Designing a helical minibinder against a conserved actinomycete protein

The target, a conserved protein from Actinomycetes (possibly a single domain of it): MAKIETVYPRLVVSDGAAAIGFYVKALGAEERCRYTDNDGRIVHSEVVIGGVTVAVKDADGTDPSPDNVNGTPVILALYTDDAKAVADRMMEHGATVIFPVRDQFYGERAGRLADPFGHVWMVAQKSGDLSPDEIQRTLTG

The starting binder, 64 residues long: SLFRKILKFIDKIEDEKLQDEAYKAYNEMVKASFEEKKKIVEEYVKKHGDPFEELKEILEEAEQ

Backbone model:
């Protein structure tokens, strides 16, 4: 079987330069590279968030953004030591709130936000230690 | 900034259902013009109140 060396998300957006700016300012992302075509569109770029590569590119005829398809089925899970502070910073830079940061039944503080480009983030931190069995019992009662 | 002050107002709301409504209003304001923001705040206050006139003061300061 061929060896998979890595996997990472490639986020498609309506404005790649603005998206990179948002991820740098709101999430502390470090831009690693960006490549543009003759029209100035982002063909490919990479930022690093928490040691993980996240690629960013502009939408095209093949690759739609969340705006093009009115949503996204993917949720990017972001873990931090202060979920409220990260969520607030995202909102100050134009994100909207799906669910505000609150204590959740599974032992985390978490919220759900849409970034200005329509990608969806769970912003979470640990707030307690529940075992997998304890979490499963809460779900099924 | 205006959004920072509004977010601080929302943080003070203890009732989670009321706070959810405040975040819905906030979401509508994100890309709205200032006049549209005023209308959104007025509709929120009509439905839910502003007993210490805090939202009114925030908007008045932003107009200056």
């Amino acid at each position: 079987m061929a060896k998979i060396e890595t996997v990472y998300p490639r986020l498609v957006v309506s404005d790649g330069a603005a998206a990179i700016g948002f991820y740098v300012k709101a999430l502390g992302a470090e831009e690693r590279c960006r490549y543009t075509d003759n029209d100035g569109r982002i063909v490919h770029s990479e930022v690093v968030i928490g040691g993980v590569t996240v690629a960013v590119k502009d939408a095209d005829g093949t690759d739609p953004s969340p705006d093009n398809v009115n949503g996204t089925p993917v949720i990017l899970a972001l873990y931090t030591d202060d979920a409220k502070a990260v969520a607030d910073r995202m909102m100050e830079h134009g994100a909207t709130v799906i669910f505000p940061v609150r204590d959740q039944f599974y032992g985390e503080r978490a919220g759900r936000l849409a970034d200005p480009f329509g990608h969806v983030w769970m912003v979470a931190q640990k707030s307690g230690d529940l075992s997998p069995d304890e979490i499963q019992r809460t779900l099924t009662g | 900034s205006l959004f920072r002050k509004i977010l601080k107002f929302i943080d003070k709301i203890e009732d989670e259902k009321l706070q959810d409504e405040a975040y819905k209003a906030y979401n509508e304001m994100v890309k709205a013009s200032f006049e549209e923001k005023k209308k959104i705040v007025e509709e929120y206050v009509k439905k839910h109140g502003d007993p210490f006139e805090e939202l009114k003061e925030i908007l008045e300061e932003a107009e200056q």

The site on the target took in a helix bearing K84, D88, M91 and E92, a loop through G94 and A95, and strand residues T96, V97 and R102, with the loop prolines P100 and P116 nearby. The binder laid its first helix against the target's helix and ran its second along the stretch from G94 to R102. All structures and binding effects described here were inferred by computation, not observed. Each round made one or two swaps in the binder and compared the variant with the best design so far.

Round 1. D11Y and N27T were made together. D11, on the binder's first helix, had formed a salt bridge with the target's K84 while lying near the like-charged D88. N27, on the second helix, had rested on the target's T96 and hydrogen-bonded to the backbone of V97. The pair was predicted to strongly disfavor complex formation and was dropped. No reliable pose emerged. Tyrosine could not supply the charge pairing, and threonine was probably too short to reach the strand, but the blame could not be divided.

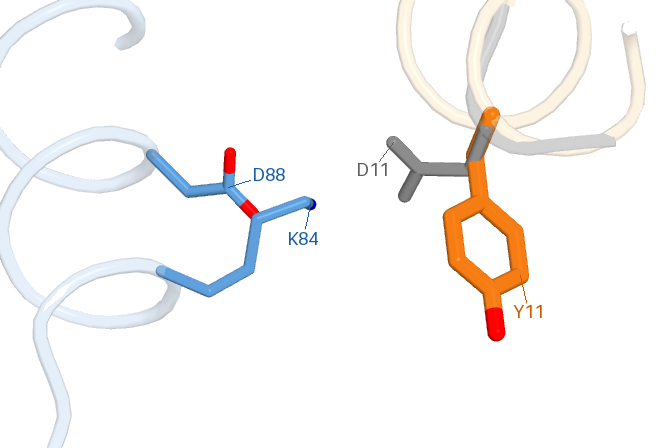
D11Y near the target's K84 and D88, with the variant laid onto the earlier design's pose; in the close-ups the old side chain is gray, the new one orange and the target's residues blue. These views use one predicted model apiece and draw its polar contacts as dashes; the discussion ignores those that don't recur across predictions.

Round 2. F3N changed a first-helix residue with no consistent target contact, and Y26M replaced a second-helix tyrosine that had leaned on the target's M91 and hydrogen-bonded to its backbone. These swaps were predicted to make a stronger binder, which became the best design so far. N3 brushed the target's M91 and E92, while M26 held no lasting contact. Elsewhere, the binder's L7 settled against D88, and its E16 lost a hydrogen bond involving the backbone at R102. Shedding two bulky rings may have let the helices seat differently, though neither swap could be credited alone.

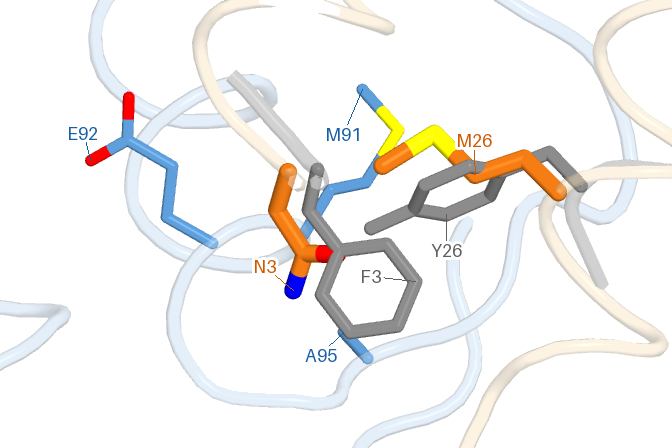
Y26M and F3N with the target's M91, E92 and A95.

Round 3. N27D altered the binder asparagine that lay on the target's T96 and bonded to the V97 backbone. In terms of predicted binding, it was a large step backward, and the complex no longer had a dependable pose. Aspartate has nearly the shape of asparagine, but carries a charge and cannot donate a hydrogen bond. The strand therefore probably wanted a neutral amide offering its NH2 to a backbone carbonyl.

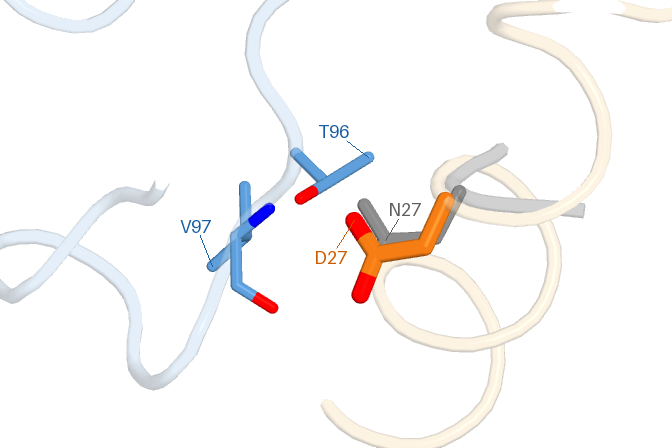
N27D beside the target's T96 and V97, with the variant laid onto the earlier design's pose.

Round 4. E16K and Q19M changed neighbors early in the binder's second helix. E16 had lain against the target's R102 in a salt bridge, and Q19 had hydrogen-bonded to the same arginine. The variant was expected to bind much less avidly than the best design so far. K16 still touched R102 but now set one positive charge beside another, and M19 made no stable contact. Repulsion and the lost hydrogen bond could both have contributed.

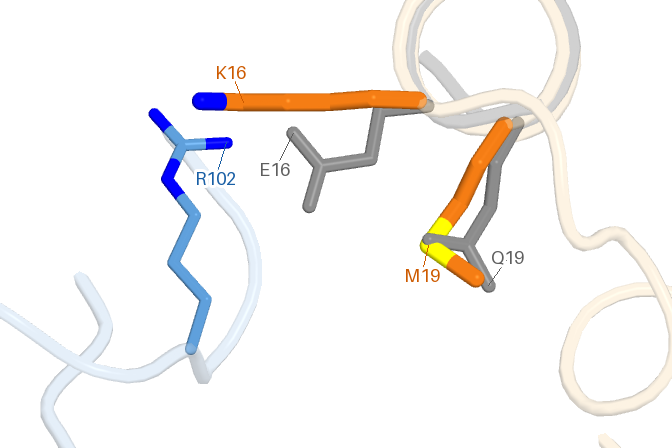
E16K and Q19M around the target's R102.

Round 5. V45I added a methylene group in the binder's third helix, where valine had made no regular contact with the target. The swap was predicted to leave complex formation essentially unaffected and was not kept. Isoleucine also stayed clear of the target, so a conservative change here presumably had little to act on.

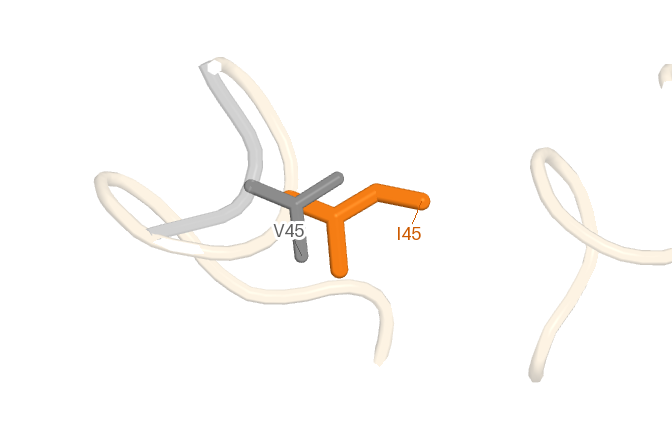
V45I, with no target residue close enough to be drawn.

Round 6. R4N shortened a first-helix residue that lay against the target's E92 and, in the starting design, had formed a salt bridge with it. The result was predicted to be a weaker binder. N4 still touched E92, but the binder's L7 came away from D88. A long, positive side chain probably suited this acidic face of the target's helix better, and may have helped keep the binder's own helix seated.

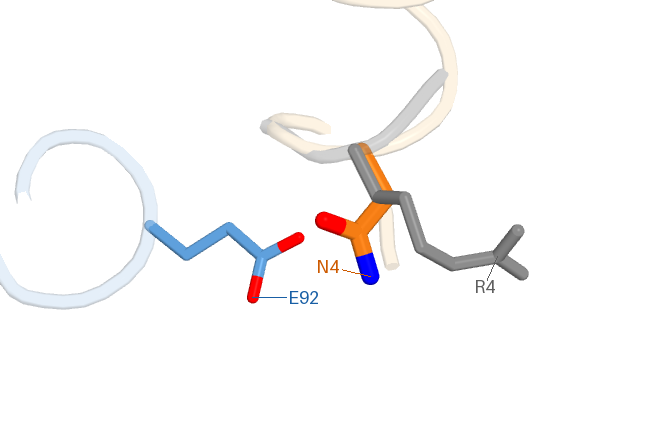
R4N next to the target's E92.

Round 7. L7D put a carboxylate in the middle of the binder's first helix, where leucine had nestled against the target's D88 and M91. For predicted binding this was a major setback, and no trustworthy pose was found. The likely cost was twofold: M91 lost a hydrophobic partner, and a negative charge arrived near the target's D88 and E92.

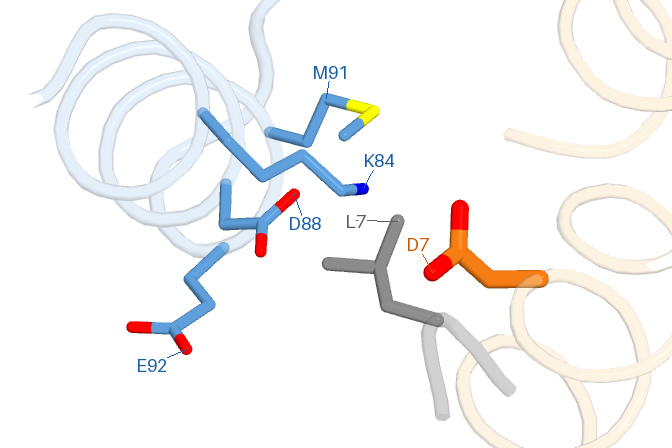
L7D with the target's K84, D88, M91 and E92.

Round 8. K31E reversed a charge in the loop after the binder's second helix, where lysine had only grazed the target's P116. The variant was expected to bind less avidly than the best design so far. E31 made no persistent contact. So light a touch hardly explained the decline, although the added negative charge may have been unwelcome near a partly acidic site.

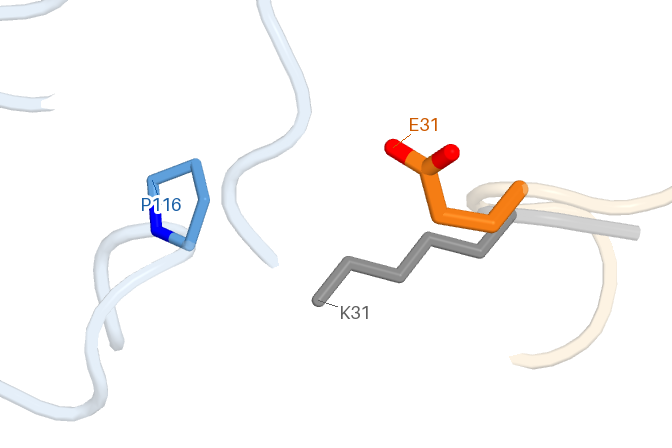
K31E near the target's P116.

Round 9. Y23M replaced the tyrosine at the center of the binder's second helix, which had covered the target's M91, V97 and P100. The swap was predicted to weigh heavily against complex formation, and the binder's placement became uncertain. Methionine is also hydrophobic, so greasiness alone seemed insufficient. A broad, rigid ring was probably needed to span this nonpolar patch.

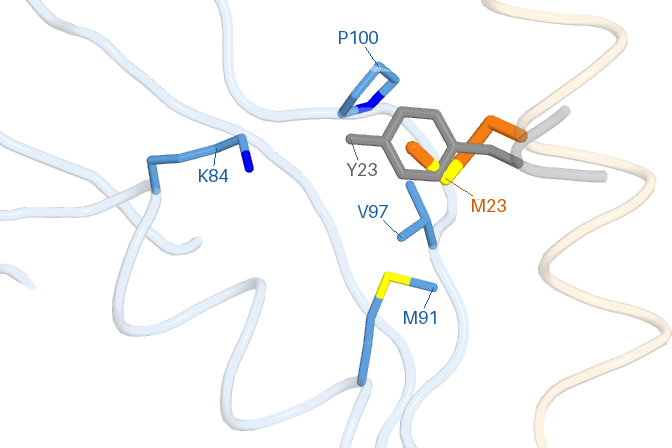
Y23M with the target's K84, M91, V97 and P100.

Round 10. L7F and Y23E changed the binder leucine lying on the target's D88 and M91 and the tyrosine lying on M91, V97 and P100. Together they were predicted to give a far weaker binder, with no credible pose. Glutamate would have brought charge onto a nonpolar surface, and phenylalanine may have crowded the target's helix, but their effects could not be separated here.

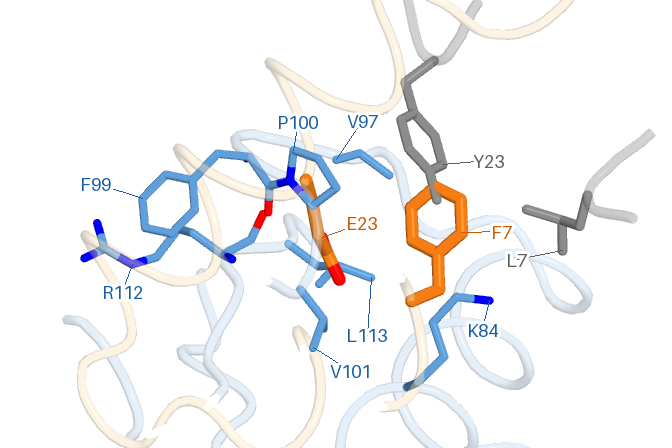
Y23E and L7F, with the variant laid onto the earlier design's pose and the target's K84, V97, F99, P100, V101, R112 and L113 drawn.

Round 11. N3Y was combined with D20P. The binder's N3 had skimmed the target's M91 and E92, while D20, in the second helix, had formed a salt bridge with R102. In predicted binding the pair fell far behind the best design so far, and no convincing pose remained. Proline would both remove the charge pair and disturb the helix, making it the natural suspect, though restoring a ring at position 3 may also have hurt.

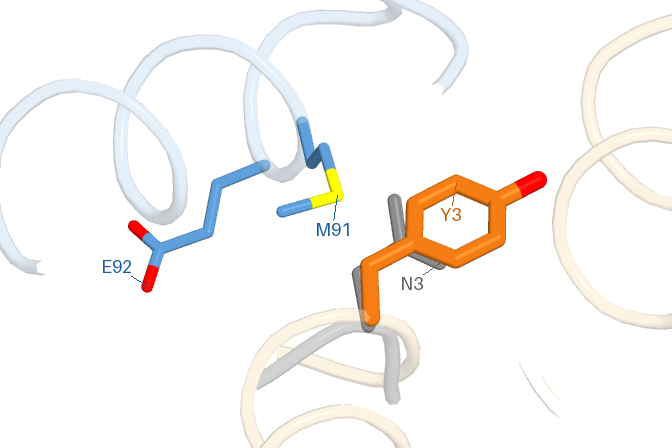
N3Y beside the target's M91 and E92.

Round 12. P51A changed a proline in the binder's fourth helix that had no sustained contact with the target. The variant was expected to bind more avidly and became the best design so far, carrying F3N and Y26M with it. A51 did not engage the target either, so its contacts offered no explanation. Alanine favors helices and restores a backbone NH, so it may have steadied the binder's fold.

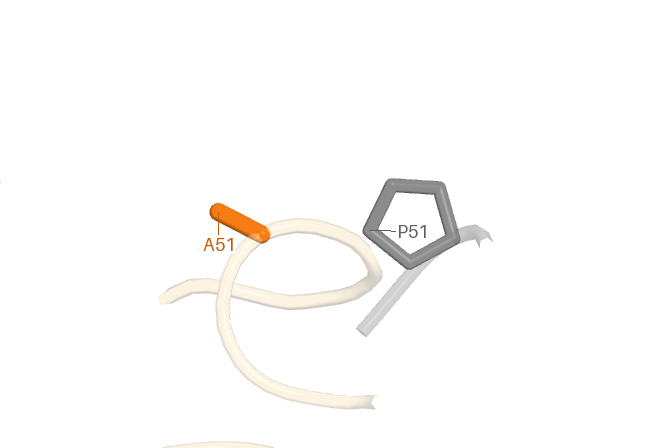
P51A, with the old binder laid onto the new pose and no target residue close enough to be drawn.

Round 13. D20Y replaced the binder aspartate that paired with the target's R102. The swap was predicted to disfavor complex formation and was set aside. Y20 did find new partners, hydrogen-bonding to the backbone of the target's I98 and resting on P100. These apparently did not repay the lost salt bridge, suggesting that a negative charge was worth more here than extra surface.

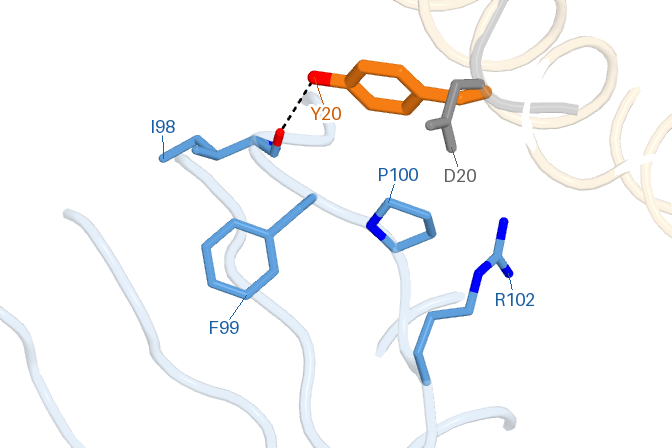
D20Y with the target's I98, F99, P100 and R102.

Round 14. E16W and V30Y placed aromatics at opposite ends of the binder's second helix. E16 had lain along the target's R102 in a salt bridge, and V30 had sat on G94 and T96. The swaps were predicted to leave a much weaker binder. W16 still lay against R102, without the charge pairing, and Y30 touched the same residues as valine had. The lost salt bridge, excess bulk against the glycine loop, or both could have been responsible.

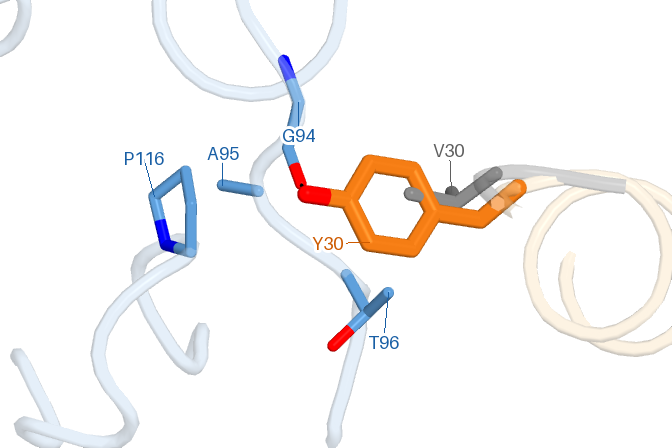
V30Y with the target's G94, A95, T96 and P116.

Round 15. L7D was paired with K31Y, changing the binder leucine on the target's D88 and M91 and the loop lysine that just reached P116. In terms of predicted binding, this was a steep loss, with no reliable pose. L7D alone had done the same in round 7, so little could be learned about K31Y.

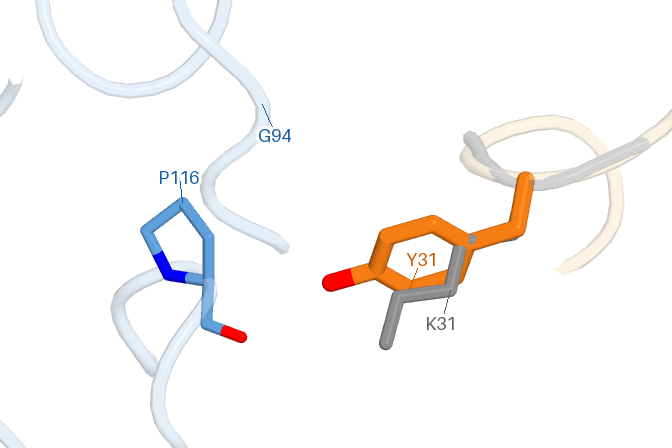
K31Y near the target's G94 and P116, with the variant laid onto the earlier design's pose.

Round 16. L7N put a neutral polar residue in place of the binder leucine that pressed on the target's D88 and M91. The variant was expected to bind far less avidly than the best design so far. N7 only brushed D88, M91 and E92, and the binder's R4 lost its hold on E92. Since asparagine fared badly without any charge, the problem it shared with aspartate was probably the loss of hydrophobic packing.

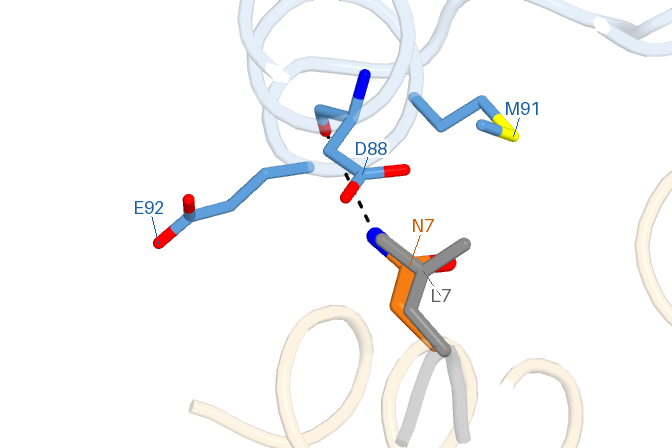
L7N with the target's D88, M91 and E92.

Round 17. Y23E, this time alone, replaced the binder ring spanning the target's M91, V97 and P100. It was predicted to sharply disfavor complex formation, and the pose could not be established. Like methionine, glutamate lacked the broad face that this patch seemed to need. It could also have accounted for round 10 by itself, leaving the effect of L7F unknown.

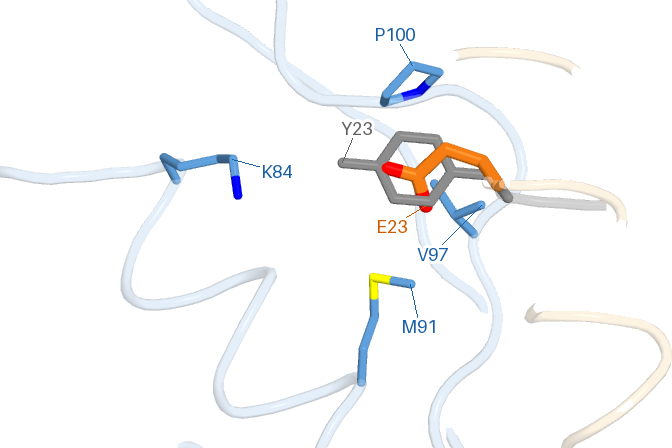
Y23E with the target's K84, M91, V97 and P100.

Round 18. N3D changed the first-helix asparagine, which in the best design so far hydrogen-bonded to the backbone of the target's E92. The swap was predicted to give about an equally good binder and was not adopted. D3 lay against E92 without that bond. The same substitution had been very costly at position 27, so this bond at the rim of the interface probably mattered much less.

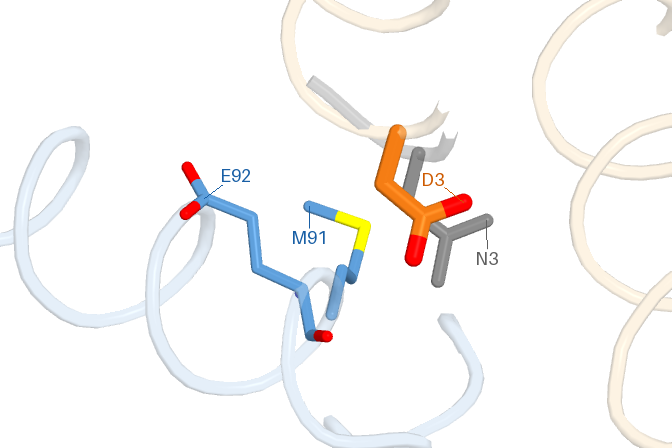
N3D beside the target's M91 and E92.

Round 19. E16N and Y23A trimmed the binder glutamate paired with the target's R102 and the tyrosine covering M91, V97 and P100. For predicted binding, the pair was a large step down, and no dependable pose was obtained. Alanine would have left the nonpolar patch uncovered, in keeping with the other swaps at position 23, although neutralizing E16 may have added to the loss.

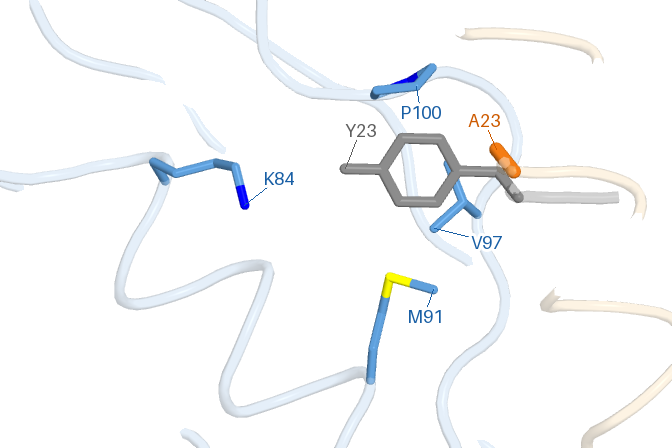
Y23A with the target's K84, M91, V97 and P100.

The best design overall came from round 12 and carried F3N, Y26M and P51A: SLNRKILKFIDKIEDEKLQDEAYKAMNEMVKASFEEKKKIVEEYVKKHGDAFEELKEILEEAEQ

It was predicted to bind far better than the starting design, with a confidently modelled interface. In that model the binder's N3 hydrogen-bonded to the backbone of the target's E92, R4 formed a salt bridge with E92, and M26 had come to rest on M91.

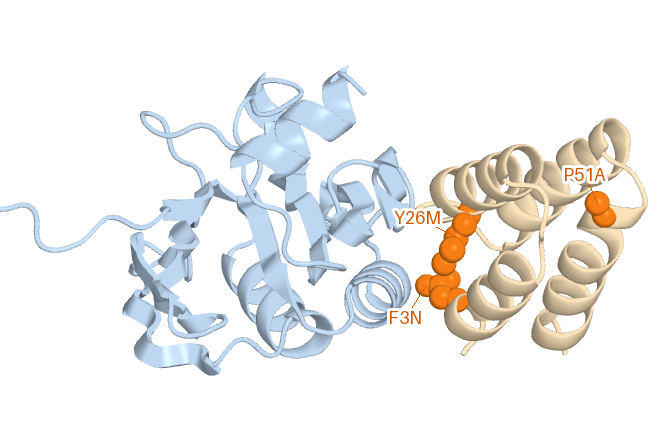
The whole final complex, with the target in pale blue, the binder in pale orange and the side chains that differ from the start as orange spheres.

What this target wanted, according to the predictions, was a hydrophobic center with matched polar groups around it. The binder's L7, Y23 and N27 carried the interface most clearly. The predictions favored leucine at 7 against the target's M91 and D88, a broad ring at 23 across M91, V97 and P100, and a neutral amide at 27 to meet the V97 backbone. Around these, they favored an acid at 20 for the target's R102, arginine at 4 beside E92, and lysine over glutamate at 31. The binder's E16 and Q19 at R102, D11 at K84 and compact V30 at G94 and T96 also looked worth keeping, though they were only ever changed in pairs.

The predictions accepted either asparagine or aspartate at binder position 3, and preferred alanine to proline at 51, away from the site. They argued against polar residues at 7, loss of the ring at 23, a negative charge at 27, and trading the charge pairing at the target's R102 for bulk.